Side-chain replacements in a minibinder against an IS200-like transposase domain

The target, a transposase IS200-like domain-containing protein from the Patescibacteria group, presents a site where aromatic and aliphatic side chains lie among charges of both signs and exposed backbone. A binder must cover the nonpolar surface while providing partners for the polar groups it shields from water.

Target sequence: MSLPRFNEESYCHFITTKTFRNKRIFRDERCREITLHDVDFYRKKIGFKLLGYCIMADHVHMIVWWNTDEKPELTISKIMHDIKGASAKHLSDYFYPGGQGLNALPGNKRGIQAPPTLHNGIPTRYGIKIWQSSFYDFNIYSDKKFREKLNYIHWNPVRAGLCTKPEDWQWSSCRFYEFGEPGTLHIDTI

Starting minibinder, 64 residues: MSEVEREFRELLERAVERGLITREEAEELAERLSPEQRREAVRRGGFGTYAAVVLAKKFLAELR

Predicted starting complex, target first:
Amino acid sequence: MSLPRFNEESYCHFITTKTFRNKRIFRDERCREITLHDVDFYRKKIGFKLLGYCIMADHVHMIVWWNTDEKPELTISKIMHDIKGASAKHLSDYFYPGGQGLNALPGNKRGIQAPPTLHNGIPTRYGIKIWQSSFYDFNIYSDKKFREKLNYIHWNPVRAGLCTKPEDWQWSSCRFYEFGEPGTLHIDTI
Amino acid sequence: MSEVEREFRELLERAVERGLITREEAEELAERLSPEQRREAVRRGGFGTYAAVVLAKKFLAELR
């Protein structure tokens, strides 16, 4: 029958998570690669299914599902906590290689250089802040709504002027759904 | 001709053009899928052409 099949008993999550102060850190391709690699790592480690994604300059969309009968303790908050935590660390390391940033500070300035420029990350008293503290979560209960959200995220780069056709943005699931081509991030079939 | 049948034919032609199925596979799908299966494949085409082809091939495999 048609897959996926969604209802009140088996639904997926449409997720949006935004960068701190909407900084456009994902204009840097390495930042996109780092973040999507962490999504894929936790997809495998946690065992959730990724049904769609798109990474934009200042936010990420994902469509996430898991079998709640098999994983009754799993929550979307746990998934997002792990992904955001790991990607924040790896992005911070990319911005401040060799521990020159805040994680290496002893509490005084001995041997520590000033943090690098802030346009990719924002230093705070307790480290570099990459993500806003929350995320948007929308429950998808129907195949119709799934199609709507999937089309929305695939067209978002076109609406933002990043490309002229959805399939030209290699940083989304569009090419998988249209051409069967493996993208940067594996798409699960259910 | 119904809109679903027209959309199904367009889906198959697009799939052949993209190399996702052969012309022979497209002809078999057009012959053997039921109206309900065609409707399901067309609806799945709203996700993308490859997604629809995967479903259509699954239906065909179940008929064999």
């Amino acid at each position: 029958m048609s897959l996926p099949r969604f209802n009140e008993e088996s639904y997926c999550h449409f997720i949006t998570t935004k960068t701190f102060r909407n900084k456009r850190i994902f204009r840097d391709e390495r930042c996109r690669e780092i973040t999507l690699h962490d999504v894929d790592f936790y997809r495998k480690k946690i065992g959730f299914k990724l049904l769609g994604y798109c990474i934009m300059a200042d936010h990420v969309h994902m469509i996430v599902w898991w079998n709640t009968d098999e994983k009754p303790e799993l929550t979307i908050s746990k998934i997002m906590h792990d992904i955001k935590g790991a990607s924040a660390k790896h992005l911070s390391d990319y911005f401040y290689p060799g521990g020159q940033g805040l994680n290496a500070l002893p509490g005084n300035k001995r041997g520590i250089q000033a943090p690098p420029t802030l346009h990719n990350g924002i230093p705070t008293r307790y480290g570099i802040k990459i993500w806003q503290s929350s995320f948007y979560d929308f429950n998808i209960y129907s195949d119709k709504k799934f199609r709507e959200k999937l089309n929305y995220i695939h067209w978002n780069p076109v609406r933002a002027g990043l490309c002229t056709k959805p399939e030209d943005w290699q940083w989304s699931s569009c090419r998988f759904y249209e051409f069967g081509e493996p993208g940067t991030l594996h798409i699960d079939t259910i | 001709m119904s809109e679903v049948e027209r959309e199904f034919r367009e889906l198959l032609e697009r799939a052949v053009e993209r190399g996702l199925i052969t012309r022979e596979e497209a002809e078999e799908l057009a012959e053997r899928l039921s109206p309900e299966q065609r409707r399901e494949a067309v609806r799945r085409g709203g996700f993308g052409t490859y997604a629809a082809v995967v479903l259509a091939k699954k239906f065909l495999a179940e008929l064999r």

Nothing here has been measured at the bench; all structures and effects on binding are computed. Each mutant is built on and compared with the incumbent, the best design so far. Replacements always refer to the binder.

Arg18Tyr alters helix 1, where the arginine forms a salt bridge with target Glu178, hydrogen bonds to its backbone and rests against target Phe179. The mutant comes out ahead in the prediction and becomes the incumbent. Tyr18 hydrogen bonds to Glu178 and lies against both target residues, suggesting that coverage by the ring more than repays the lost charge pair.

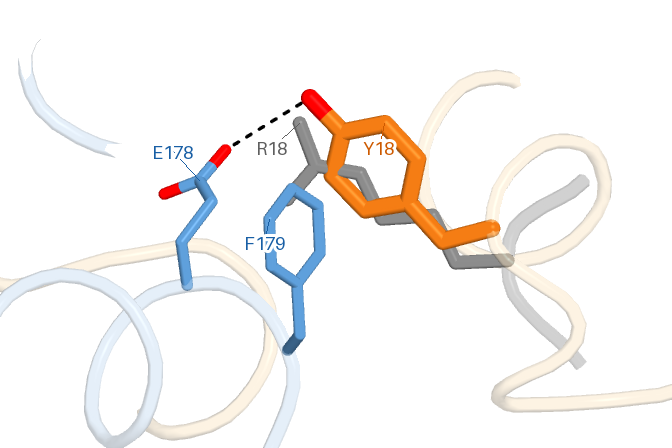
Arg18Tyr beside target Glu178 and Phe179, with the old side chain gray, the new one orange and target residues blue. Here and below, any dashes link polar atoms that lie close in one sampled model; only those that persist from model to model count as bonds in the text.

Thr49Glu changes the start of helix 4. The threonine hydrogen bonds backbone to backbone with target Tyr177, and engages target Glu178 through both backbone and hydroxyl. By the score the mutant is far inferior, and Thr49 stays. No reliable binding arrangement emerges, plausibly because glutamate removes the hydroxyl donor and brings a negative charge toward Glu178.

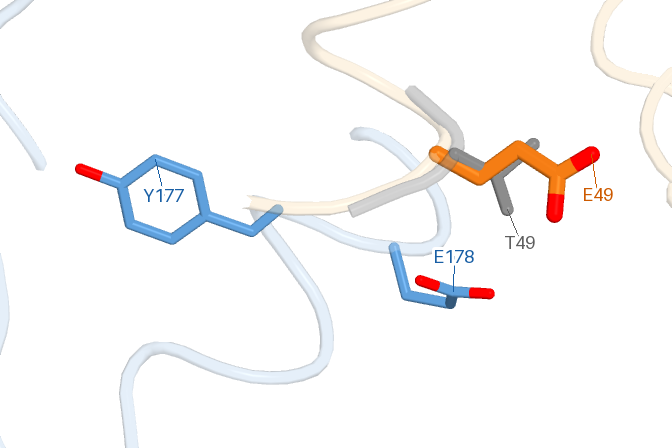
Thr49Glu laid onto the incumbent's pose, with target Tyr177 and Glu178.

Phe47Leu replaces a helix 3 ring that touches target Leu3, Phe146, Arg147, Leu150 and Tyr177. It is expected to enhance affinity and is carried forward. Leucine keeps all these partners except Leu3, and the backbone of binder Gly46 gains a hydrogen bond to target Asn151. Binder Arg43 also meets Arg147, despite their like charges. The smaller side chain may let helix 3 settle closer.

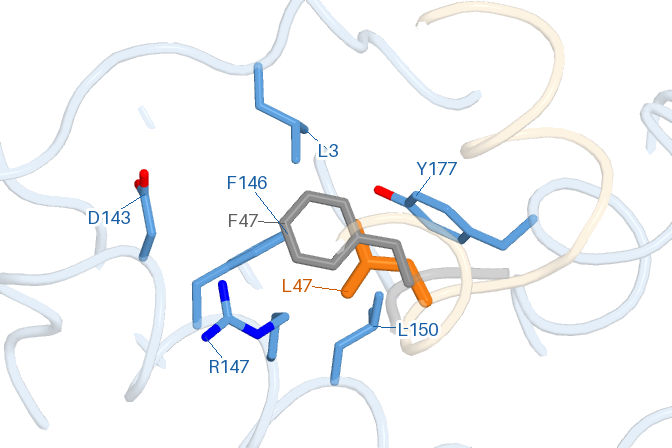
Phe47Leu among target Leu3, Asp143, Phe146, Arg147, Leu150 and Tyr177.

Gly48Arg adds a side chain in the loop between helices 3 and 4, where glycine only grazes target Tyr177 and Glu178. This mutant falls far behind in the prediction and is dropped. It cannot be placed on the target with confidence; the turn probably needs glycine's small size or unusual backbone freedom.

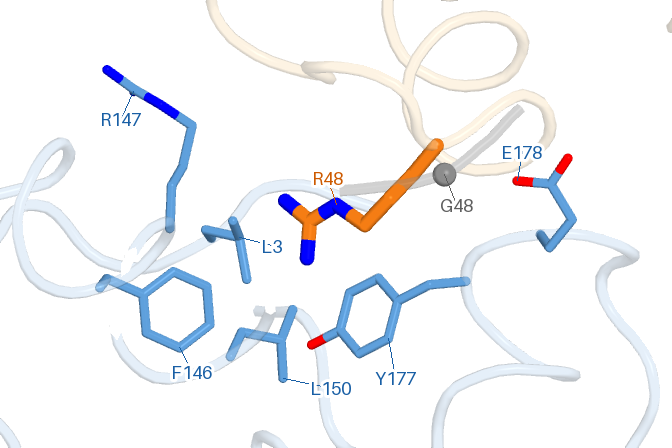
Gly48Arg overlaid on the incumbent's pose, with target Leu3, Phe146, Arg147, Leu150, Tyr177 and Glu178.

Arg43Gln, Leu47Ile and Ala61Glu come together. In helix 3, Arg43 lies against target Arg147, and Leu47 contacts target Phe146, Arg147, Leu150 and Tyr177; Ala61, in helix 4, has no stable partner on the target. The combination is superior by the score, and all three are kept. Gln43 still touches Arg147, Ile47 retains every partner but Phe146, and Glu61 stays off the interface. Binder Tyr50 loses a contact with target Met1. Relief of the repulsion between arginines could explain the gain, but no replacement is isolated.

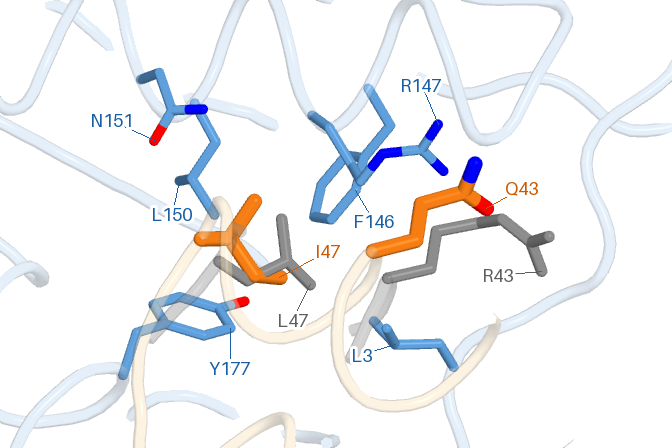
Leu47Ile and Arg43Gln with target Leu3, Phe146, Arg147, Leu150, Asn151 and Tyr177.

Ile47Thr puts a smaller, polar residue where isoleucine meets target Arg147, Leu150 and Tyr177. It is expected to reduce affinity sharply, so Ile47 remains. Threonine reaches only Arg147. The bond from binder Gly46 to target Asn151 and the contact of binder Gln43 with Arg147 both disappear. New contacts elsewhere, including a salt bridge from binder Glu40 to target Arg5, apparently cannot make up for these losses and the poorer nonpolar packing.

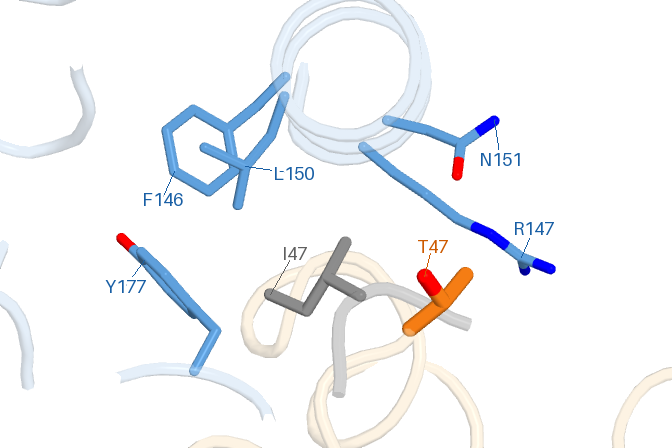
Ile47Thr with target Phe146, Arg147, Leu150, Asn151 and Tyr177.

Tyr18Lys, Leu20Glu and Gln43Met are combined in one mutant. Tyr18 bonds to target Glu178 and covers it and Phe179, the loop residue Leu20 brushes the same pair, and Gln43 touches target Arg147. The prediction puts the mutant far behind, and none of the three is retained. No dependable pose is found. Exchanging the ring and the leucine for charges near Phe179 may be responsible, although the individual effects cannot be separated.

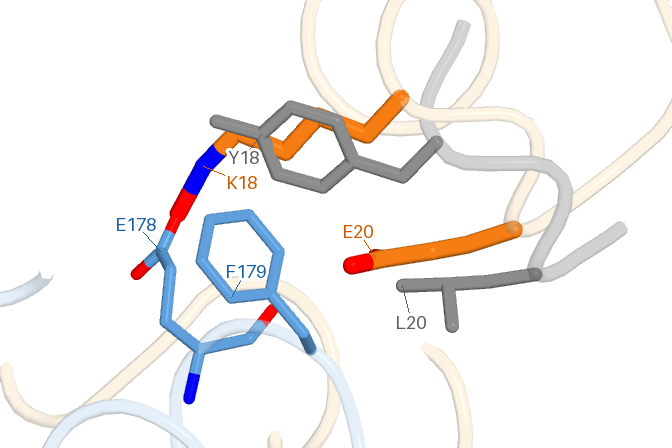
Tyr18Lys and Leu20Glu beside target Glu178 and Phe179.

Gln43Glu introduces an acid where glutamine leans on target Arg147. Predicted affinity is essentially unchanged, and Gln43 stays. The glutamate makes only glancing contact and no salt bridge, which suggests that an opposite charge nearby is not sufficient without suitable geometry.

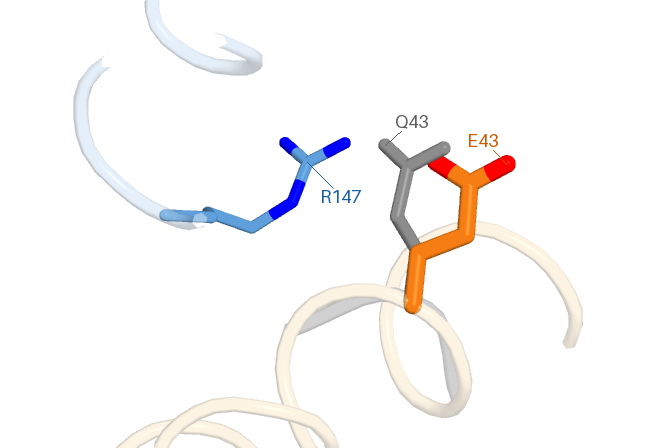
Gln43Glu beside target Arg147.

Glu7Arg reverses a charge in helix 1, at a position with no persistent target contact. The mutant is about level by the score, and the incumbent stands. Arg7 also finds no partner, consistent with a tolerant position, and a new contact between binder Ala51 and target Tyr177 brings no evident benefit.

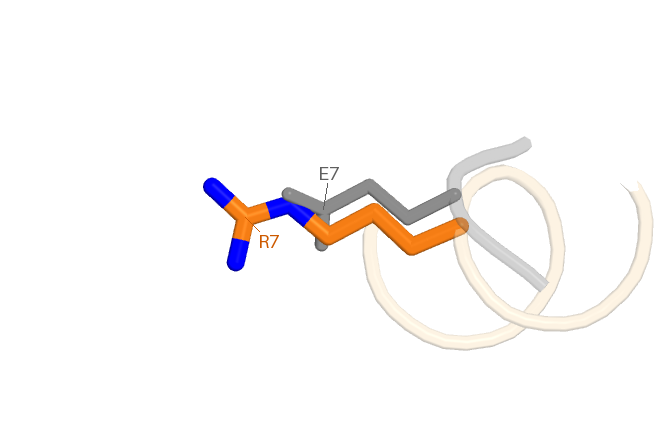
Glu7Arg, with no target residue near enough to draw.

Ile47Phe restores the original ring where isoleucine contacts target Arg147, Leu150 and Tyr177. It comes out far behind in the prediction and is discarded. Phenylalanine adds target Leu3 and Phe146 to these partners, but the bond from binder Gly46 to target Asn151 is lost. That bond accompanies leucine and isoleucine, yet neither threonine nor phenylalanine, so fit seems to matter more than breadth of contact.

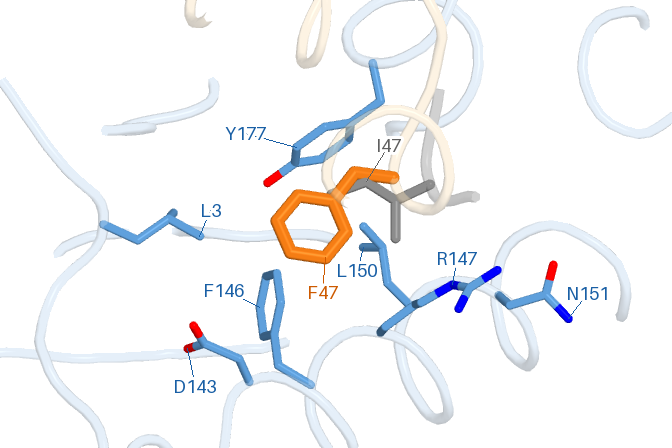
Ile47Phe among target Leu3, Asp143, Phe146, Arg147, Leu150, Asn151 and Tyr177.

Lys58Asn shortens a helix 4 side chain that skims target Ser2. The prediction is roughly a tie, leaving Lys58 in place. Asparagine makes no lasting target contact, so the lysine's light touch probably contributes little.

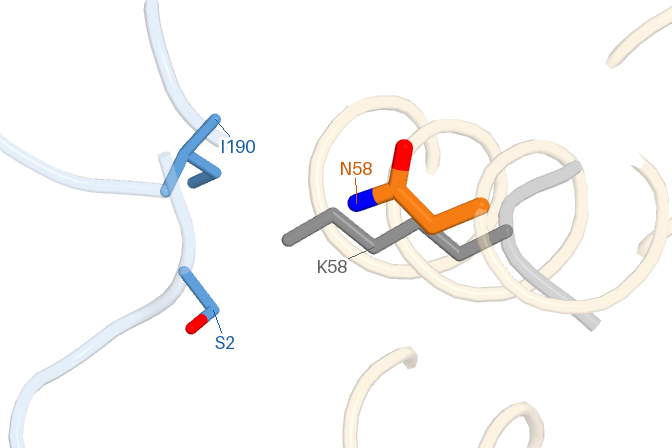
Lys58Asn with target Ser2 and Ile190.

Ala51Ile enlarges a helix 4 residue that shares a backbone hydrogen bond with target Tyr177 and sits against target Ile190. A large reduction in affinity is expected, and alanine is retained. The complex no longer has a trustworthy pose, perhaps because the branched side chain holds the two backbones apart.

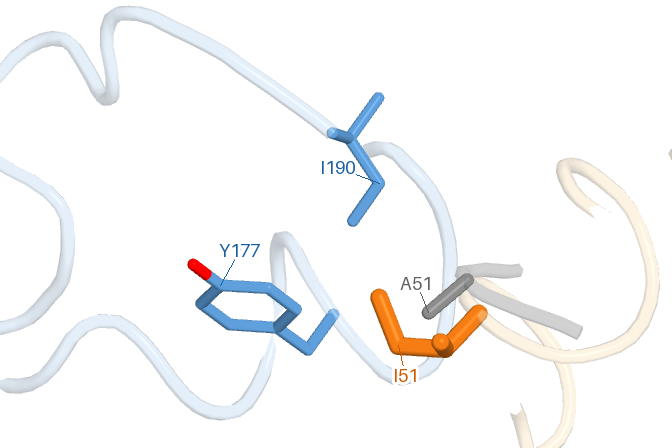
Ala51Ile laid onto the incumbent's pose, with target Tyr177 and Ile190.

Thr49Tyr exchanges the threonine that hydrogen bonds to target Tyr177 and Glu178 for an aromatic residue. The mutant is markedly inferior by the score and is set aside. As with glutamate, its placement is uncertain. Tyrosine carries its hydroxyl much farther from the backbone, so both results point to a need for a compact hydrogen bond donor.

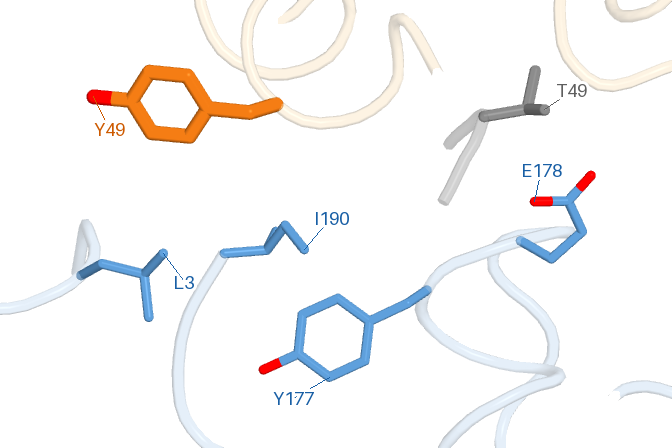
Thr49Tyr overlaid on the incumbent's pose, with target Leu3, Tyr177, Glu178 and Ile190.

Lys58Ile substitutes a nonpolar residue for the lysine that lightly touches target Ser2. This mutant finishes far behind in the prediction, and lysine stays. Isoleucine just reaches target Met1 and Ser2, contacts that do not explain the loss. Since asparagine is tolerated, the cause may be the branched, hydrophobic side chain rather than the missing charge.

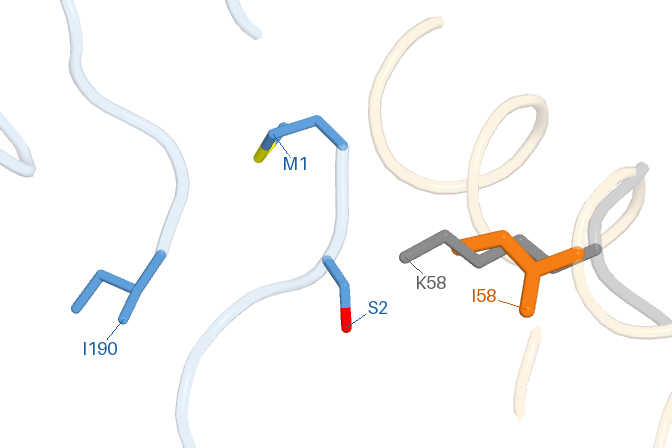
Lys58Ile with target Met1, Ser2 and Ile190.

Glu7Arg returns alongside Arg44Glu and Gly45Ala, both in helix 3. Arg44 has marginal contact with target Leu3, while Glu7 and Gly45 have no steady target partner. The set is expected to enhance affinity and becomes the incumbent. Glu44 forms salt bridges with target Arg5 and Arg147, and binder Glu40 gains a hydrogen bond to target Ser2; Arg7 and Ala45 remain off the interface. The bridges are a likely explanation, as Glu7Arg alone changes little, but alanine may also stabilize the helix, and the credit cannot be divided.

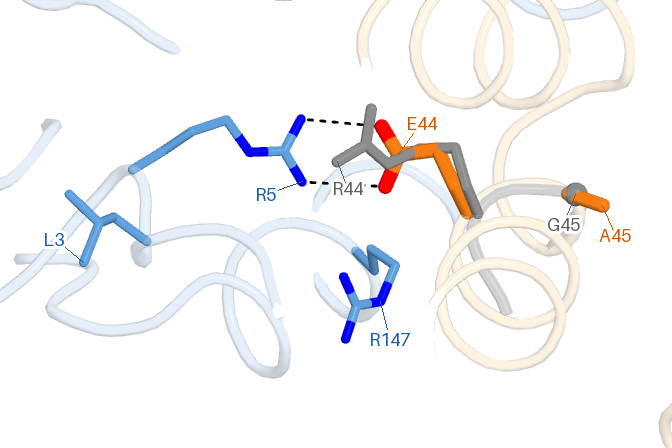
Arg44Glu and Gly45Ala with target Leu3, Arg5 and Arg147.

Gly48Ser places a small side chain on the loop glycine that brushes target Tyr177 and Glu178. The score finds it greatly inferior, and glycine is kept. No convincing pose results. Because serine fares like arginine, the turn may have no room for a side chain, or may require backbone angles that favor glycine.

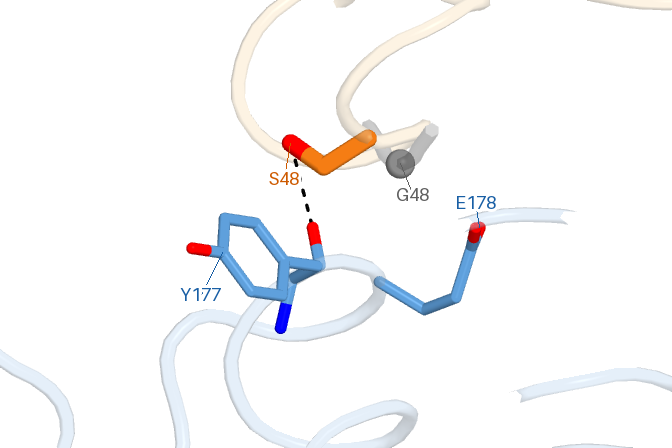
Gly48Ser laid onto the incumbent's pose, with target Tyr177 and Glu178.

The best design overall carries Glu7Arg, Arg18Tyr, Arg43Gln, Arg44Glu, Gly45Ala, Phe47Ile and Ala61Glu. It comes out far ahead of the start in the prediction, and its interface is modelled with confidence.

Final sequence: MSEVERRFRELLERAVEYGLITREEAEELAERLSPEQRREAVQEAGIGTYAAVVLAKKFLEELR

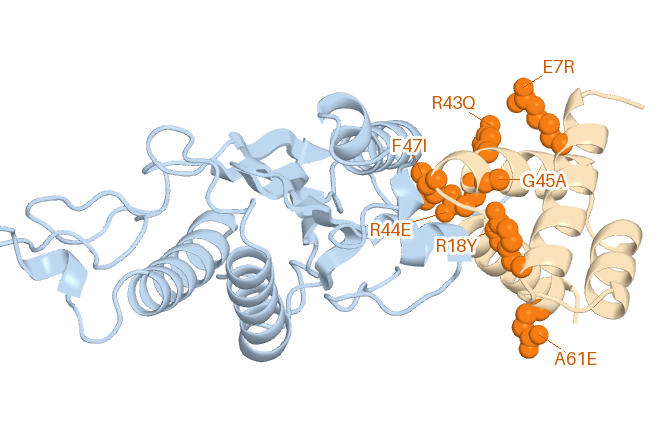
The final complex, with the target pale blue, the binder pale orange and side chains that differ from the start as orange spheres.

The predictions favor a binder whose Thr49, Tyr50 and Ala51 hydrogen bond to the target backbone at Tyr177 and Glu178, with Tyr50 covering target Phe176, Phe179 and Gly180. This anchor appears to need glycine at binder position 48, a compact hydroxyl residue at 49 and a small side chain at 51. Around it, the favored residues are tyrosine at 18, against target Glu178 and Phe179, and leucine or isoleucine at 47, against target Arg147, Leu150 and Tyr177, with binder Gly46 bonded to target Asn151.

Less certainly, since the gains come from combined replacements, the predictions prefer glutamate at binder position 44, between target Arg5 and Arg147, and no positive charge at 43. They disfavor added bulk at 48, 49 or 51, an aromatic or small polar residue at 47, isoleucine at 58 and possibly charges at 18 and 20.